Side-chain swaps in a minibinder against a Spo0A C-terminal domain-containing protein

The target was the sporulation initiation factor Spo0A C-terminal domain-containing protein from Erysipelotrichales.

Target sequence: MMDTLTKELYEEVTNLLHDMGTPAHIKGHYYLSSAILEVYDHPELLKNMMNGLYATIAEAYDTTPSCVERSIRNAVEATLDRGDVDFLYSVFRNTISKNKGKPTNREFIMMVVDVLRVRHM

Starting binder sequence: MDEEERRLGRFDPEFFRKLVRAYEDLAEGKLGLEEAIEIAERAIRWIQGGFEDAPGMFMVWFKLRRLVEELQQ

The predicted pose of the binder on its target:
Amino acid sequence: MMDTLTKELYEEVTNLLHDMGTPAHIKGHYYLSSAILEVYDHPELLKNMMNGLYATIAEAYDTTPSCVERSIRNAVEATLDRGDVDFLYSVFRNTISKNKGKPTNREFIMMVVDVLRVRHM
Amino acid sequence: MDEEERRLGRFDPEFFRKLVRAYEDLAEGKLGLEEAIEIAERAIRWIQGGFEDAPGMFMVWFKLRRLVEELQQ
């Protein structure tokens, strides 16, 4: 059965990325949003980034898994470079290591999904 | 950008609901596989159209596609 909250979740993901400072209207924003939405319902896809998560996005958007990976990485880096540091730490709370540098695509996606799940509790 | 491009590629709440219904109907055996595939291919045009709503359409398309693949096995 299809989740009746699908449209609300999409809008919430978009608003959250915007609030964190993710640049709008770049391909990485669309791919990252799609990845977050996909993982929200199907967390097992984090185990197979290239052959699962990225491959599915690449098929839908007519591109390659490598292009998806690179575009998401660019969006993640832009978010951390442009974002309000205090806001980002308040959202992610102890899930970003201050002494390890920026998160991987997998870590970023997982952290956003976790935030969304807490909000829907 | 002209209105025809916007109209052709704009997120359509009616089509979104149609996609959701197609998933539900397919799961209940009320929709044929060929019809489901055609609807999924229409959704791809919205995803590839570069609209802000593409990720929402992607989510439902993904669920429908997975169900189609399961039923083909």

Every structure and outcome here reflects a computed view of the interface, and none was measured in a laboratory.

Candidate 1. The I47G variant's affinity was estimated to be lower than that of the reference, meaning the best design so far, here the starting binder. In the binder's third helix, I47 had rested against target A60 and Y61. With glycine there, the binder could not be placed reliably on the target. Glycine offers no side chain for packing and tends to loosen a helix, and either effect could have contributed.

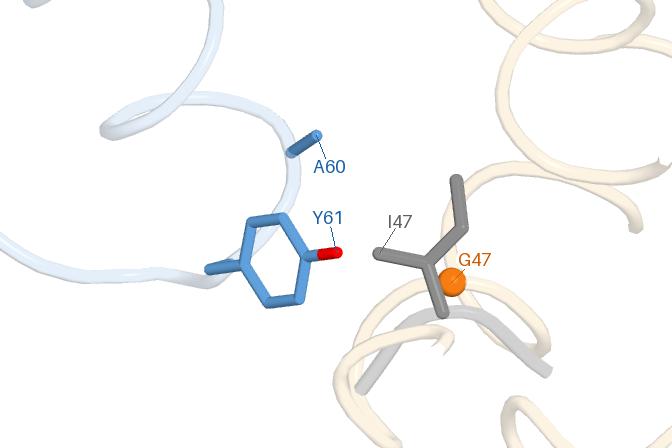
The I47G variant is laid onto the earlier design's pose, with the old side chain in gray, the new residue in orange and target A60 and Y61 in blue. In every panel, a dashed line is a polar contact in that particular model; the text follows the consensus of the predictions, so the two can differ.

Candidate 2. The F58M variant was predicted to be a weaker binder than the reference. From the binder's fourth helix, F58 had nestled among target S34, E38, T56, I57 and A60, whereas the methionine form had no dependable bound arrangement. Methionine is also hydrophobic, but it is slender and flexible, which suggests that this patch favored the broad, rigid face of a ring.

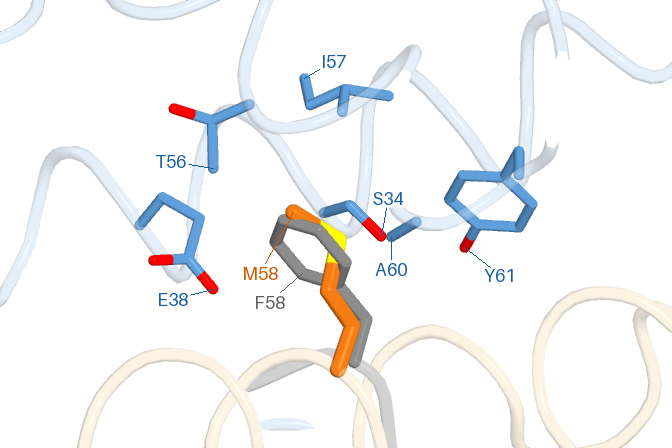
F58M is shown with target S34, E38, T56, I57, A60 and Y61.

Candidate 3. Under P55L, the computed affinity moved downward. Binder P55, near the beginning of the fourth helix, had lain against target Y10, Y30 and S33. The leucine variant's position was too uncertain for its contacts to be read. Proline is compact and well tolerated in a helix's first turn, so it may have supplied both a close fit and a useful backbone shape.

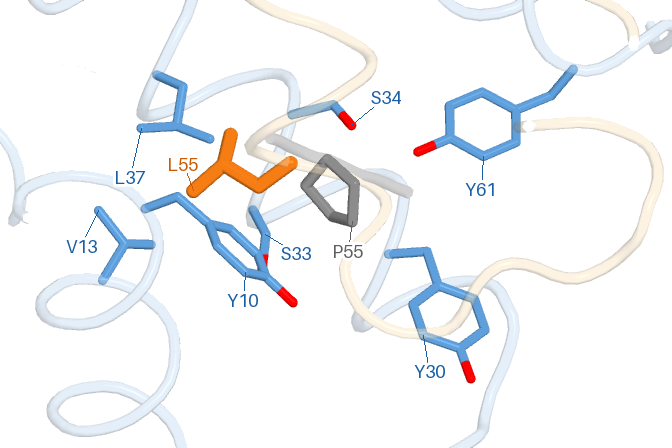
The P55L variant is laid onto the earlier design's pose, among target residues including Y10, Y30 and S33.

Candidate 4. With V60Q, predicted binding deteriorated relative to the reference. Binder V60, in the fourth helix, had touched target M2, and no trustworthy pose emerged after the swap. A longer, polar side chain was probably a poor substitute at this small hydrophobic contact.

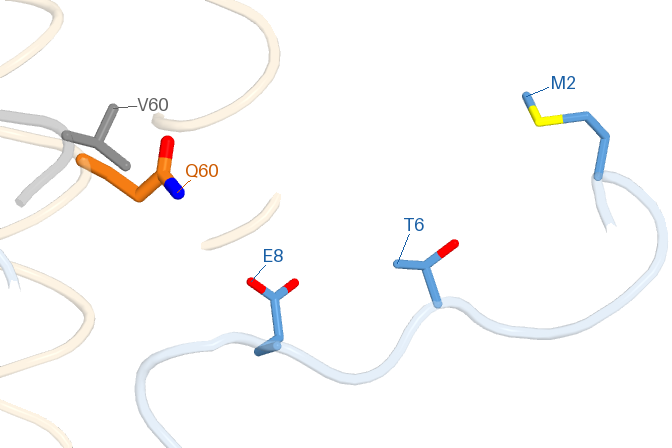
V60Q is shown with target M2, T6 and E8.

Candidate 5. Against the target, the I44K form was predicted to perform far better than the reference. In the binder's third helix, I44 had contacted only target A60. Lysine kept that contact, lay along target E59 and formed a salt bridge with it, while binder R65 also gained packing against E59. Lysine's hydrocarbon stem can pack much as a nonpolar residue does while its tip pairs with an acid, a combination that plausibly explains the gain. This candidate became the reference.

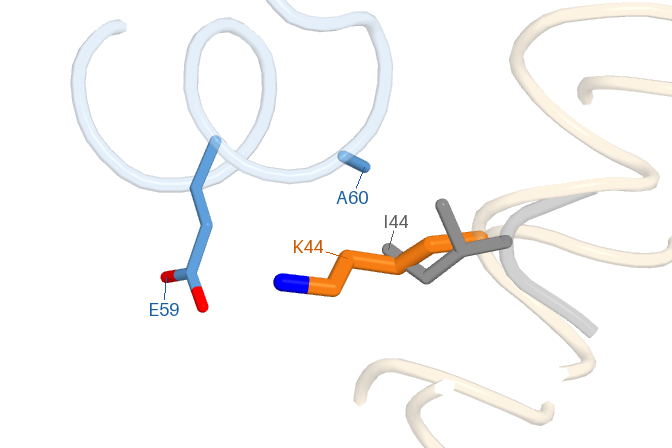
I44K is shown with target E59 and A60.

Candidate 6. The F16S variant's affinity was estimated to be far lower than that of the reference. From the binder's second helix, F16 had leaned on target D3 and T6. The serine form could not be positioned with confidence. A short hydroxyl side chain presumably could not cover the surface that the ring had covered near the target's N-terminus.

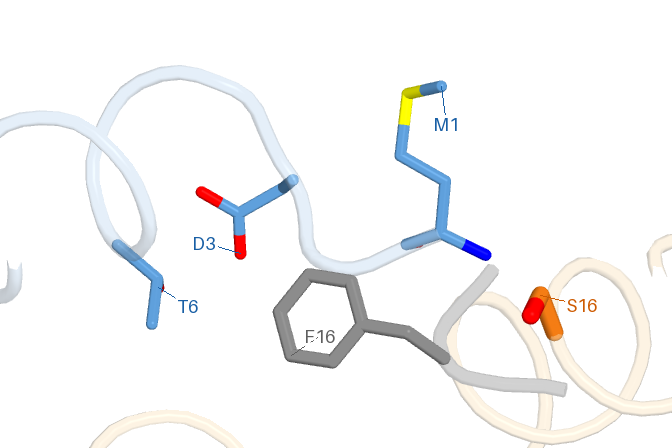
F16S is shown with target M1, D3 and T6.

Candidate 7. The R65S variant was modelled as a much weaker binder than the reference. Binder R65, in the fourth helix, had both packed against target E59 and formed a salt bridge with it, but serine made no consistent contact with the target. A hydrogen bond appeared between the backbone of binder G50 and target Y30, evidently without making up the loss. The arginine seemed to matter even in a binder that already carried K44.

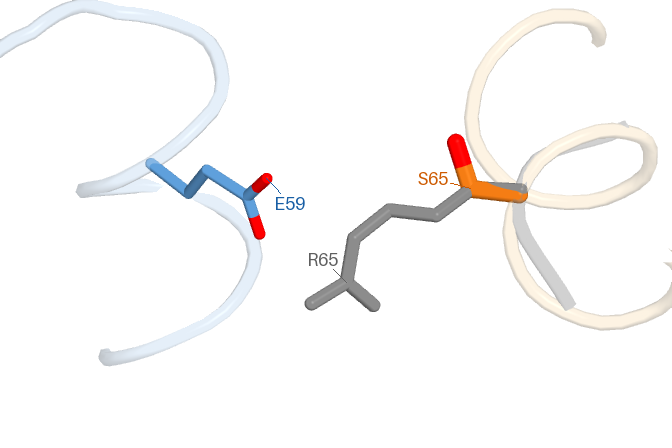
R65S is shown with target E59.

Candidate 8. Under F16N, the predicted affinity fell. Where binder F16 had met target D3 and T6, asparagine only grazed target M1. Elsewhere, binder Y23, M59 and V60 lost their contacts with target M2, L9 and T6, respectively, while binder V20 picked up target M1 and binder E52 picked up target H25. Together with the serine result, this suggested that the large nonpolar ring helped seat its neighbors in a way that smaller polar residues could not.

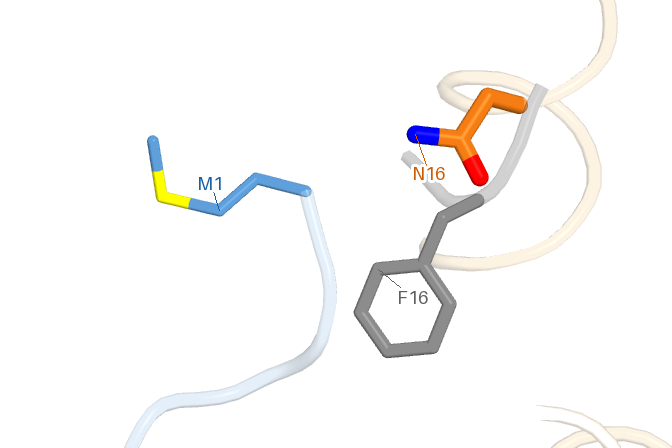
F16N is shown near target M1, with the old binder laid onto the new pose.

Candidate 9. With F62W, computed binding deteriorated sharply. In the binder's fourth helix, F62 had touched target E38, H42, L45 and T56. Tryptophan retained E38 and T56 but lost H42 and L45. The larger ring system may have been unable to settle into the same space, a reminder that added bulk need not add contact.

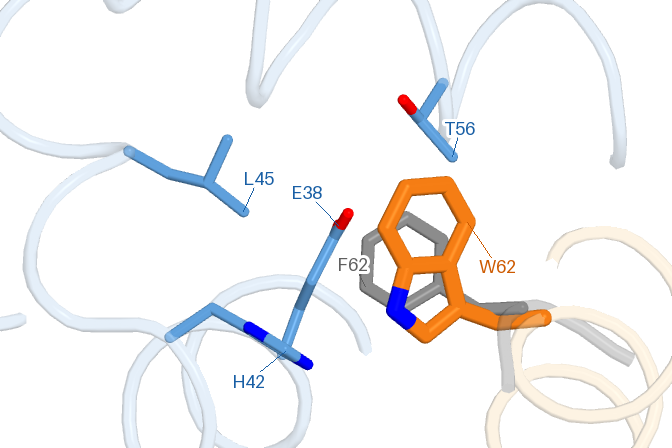
F62W is shown with target E38, H42, L45 and T56.

Candidate 10. The M59P form was expected to perform far worse than the reference. Binder M59 had reached a largely nonpolar patch formed by target T6, L9 and L37, and the proline variant yielded no reliable pose. Position 59 lies deeper in the fourth helix than P55, at a point where proline cannot donate the backbone hydrogen bond that the helix needs. The swap probably disturbed the helix as well as removing the methionine's packing.

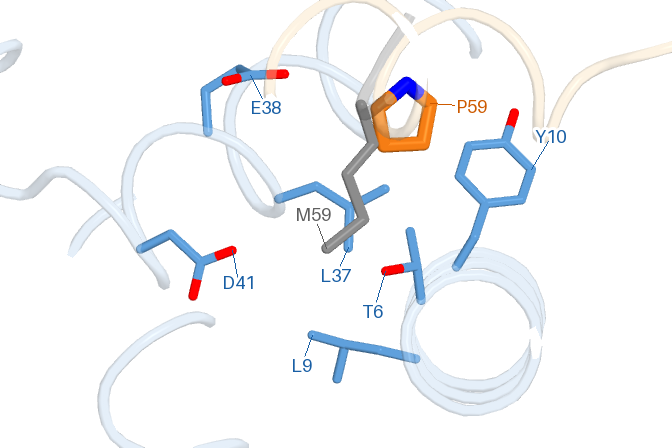
M59P is shown among target residues including T6, L9 and L37.

Candidate 11. The A54Y variant's affinity was estimated to lie far below that of the reference. Binder A54, at the start of the fourth helix, had set its methyl group against target Y61. With tyrosine, the bound arrangement was uncertain. Crowding is a reasonable guess for so large a replacement, although there were no dependable new contacts to confirm it.

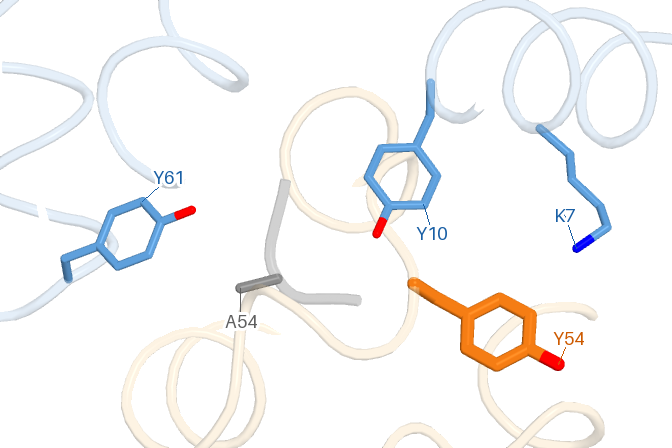
The A54Y variant is laid onto the earlier design's pose, beside target K7, Y10 and Y61.

Candidate 12. The F62S variant was predicted to be a far stronger binder than the reference. Serine gave up the ring's packing against target E38, H42, L45 and T56 and instead made a hydrogen bond to E38. Binder R66, a helical turn away, also gained a salt bridge to that glutamate. A likely reading is that the small residue gave the acid a polar partner and left room for the arginine, which neither phenylalanine nor tryptophan had done. This candidate, carrying I44K and F62S, became the reference.

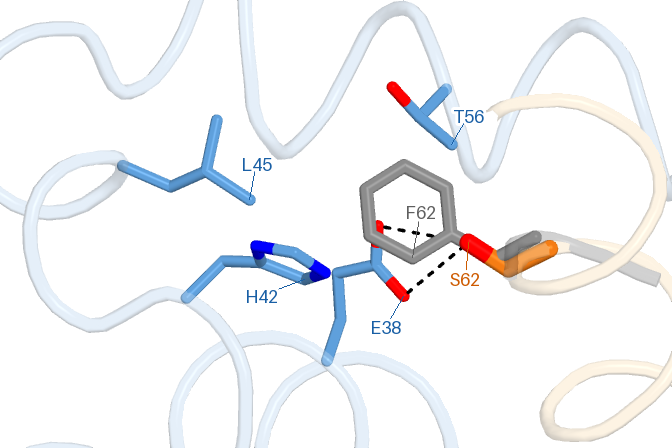
F62S is shown with target E38, H42, L45 and T56.

Candidate 13. Under F58A, the modelled affinity moved steeply downward. The contacts of binder F58 with target S34, E38, T56, I57 and A60 disappeared, and alanine touched only target Y61. Binder K44 also lost its salt bridge to target E59 and its packing against E59 and A60, forming a hydrogen bond to the E59 backbone instead. Since methionine had also fallen short, the ring appeared to be an anchor that kept nearby interactions aligned.

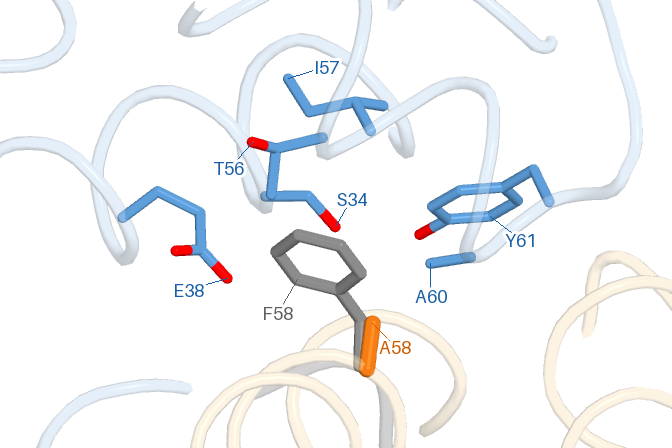
F58A is shown with target S34, E38, T56, I57, A60 and Y61.

Candidate 14. With D12S, predicted binding persisted essentially unchanged. Position 12 lay in a binder loop, and neither aspartate nor serine made lasting contact with the target, consistent with the neutral result. The swap was not carried forward.

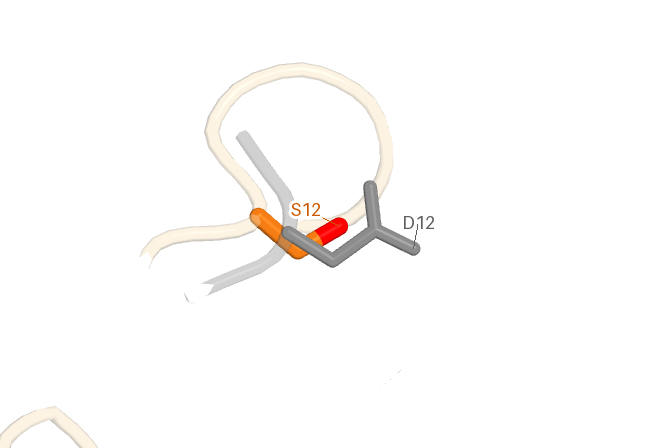
D12S is shown with no target residue close enough to be drawn.

Candidate 15. Against the target, the S62Q form was computed to perform far worse than the reference. Glutamine preserved the hydrogen bond to target E38 and added packing against it. However, binder K44 and R65 lost their packing against target E59, and binder W61 lost contact with target T56. The hydrogen bond alone was therefore not enough. The longer side chain may have shifted the binder, which would fit a preference for small size across all the residues tried here.

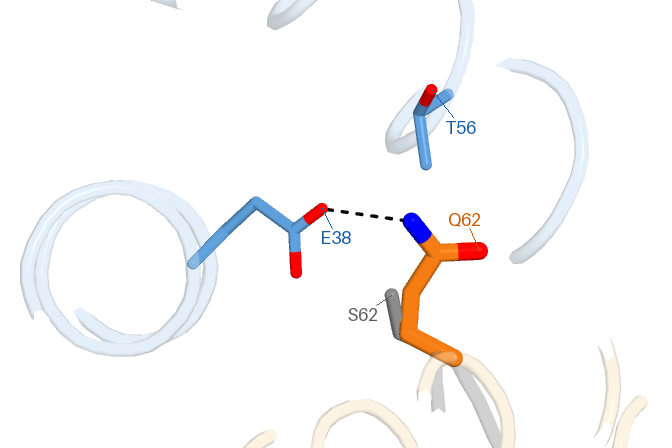
S62Q is shown with target E38 and T56.

Candidate 16. The D53E variant's affinity was estimated to be higher than that of the reference. At the start of the binder's fourth helix, D53 had rested against target Y10, whereas glutamate only brushed it. Binder K44 also lost its contact with target A60. These changes do not explain the improvement. Glutamate keeps the charge and generally favors helices more than aspartate does, but any role for that here is conjecture. This candidate became the reference.

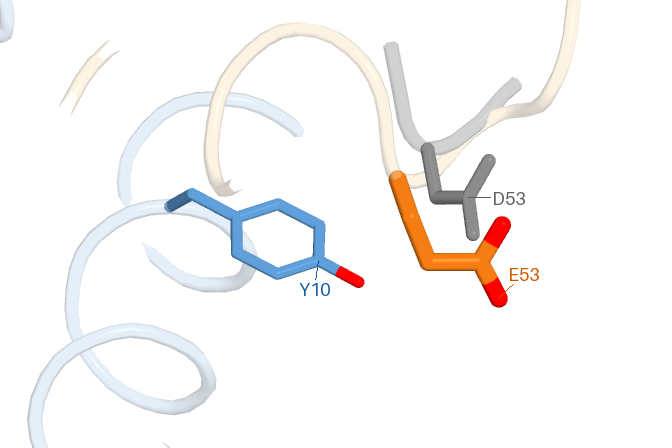
D53E is shown with target Y10.

Candidate 17. The A54F variant was predicted to be a weaker binder than the reference. Alanine had touched target Y61, while phenylalanine lay against target Y10 instead. Binder E52 gained contacts with target Y30 and Y61, and binder K44 regained target A60, but target Y30 lost both its hydrogen bond with the binder's G50 backbone and its packing with binder P55. As with tyrosine, a ring seemed too large to fit here without disturbing its surroundings, so A54 stayed.

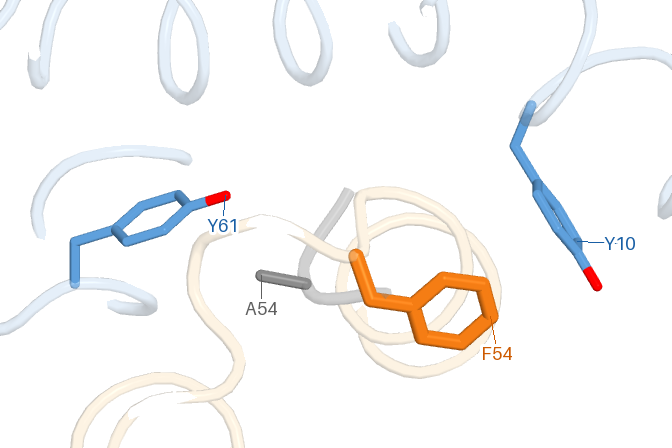
A54F is shown with target Y10 and Y61.

The best design overall was candidate 16, which combined I44K, F62S and D53E. It was predicted to bind far better than the starting binder, and its interface was modelled with confidence.

Final binder sequence: MDEEERRLGRFDPEFFRKLVRAYEDLAEGKLGLEEAIEIAERAKRWIQGGFEEAPGMFMVWSKLRRLVEELQQ

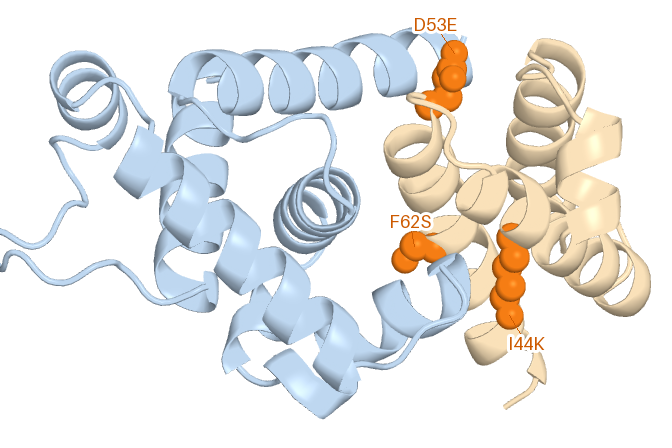
The whole final complex is shown with the target in pale blue, the binder in pale orange and the side chains that differ from the start as orange spheres.

The predictions favored a binder with a closely fitted nonpolar center. On the binder's fourth helix, that meant an aromatic F58 against the target patch around S34, I57 and A60, M59 against target T6, L9 and L37, and a nonpolar V60 beside target T6. Compact residues suited the start of that helix, with binder A54 at target Y61 and binder P55 at target Y30 and S33. The neighboring helices contributed larger hydrophobic side chains, binder F16 at target T6 and binder I47 at target A60 and Y61.

Around that center, the predictions favored partners for the target's acids: positively charged binder K44 and R65 for target E59, and a small, polar S62 alongside binder R66 for target E38. Glutamate was preferred to aspartate at binder position 53, for reasons the contacts left open. The binder changes to avoid were aromatic rings at 54, large or long side chains at 62, proline at 59, loss of the proline at 55 or the arginine at 65, polar replacements at 16 and 60, and trimming of the hydrophobic side chains at 47 and 58.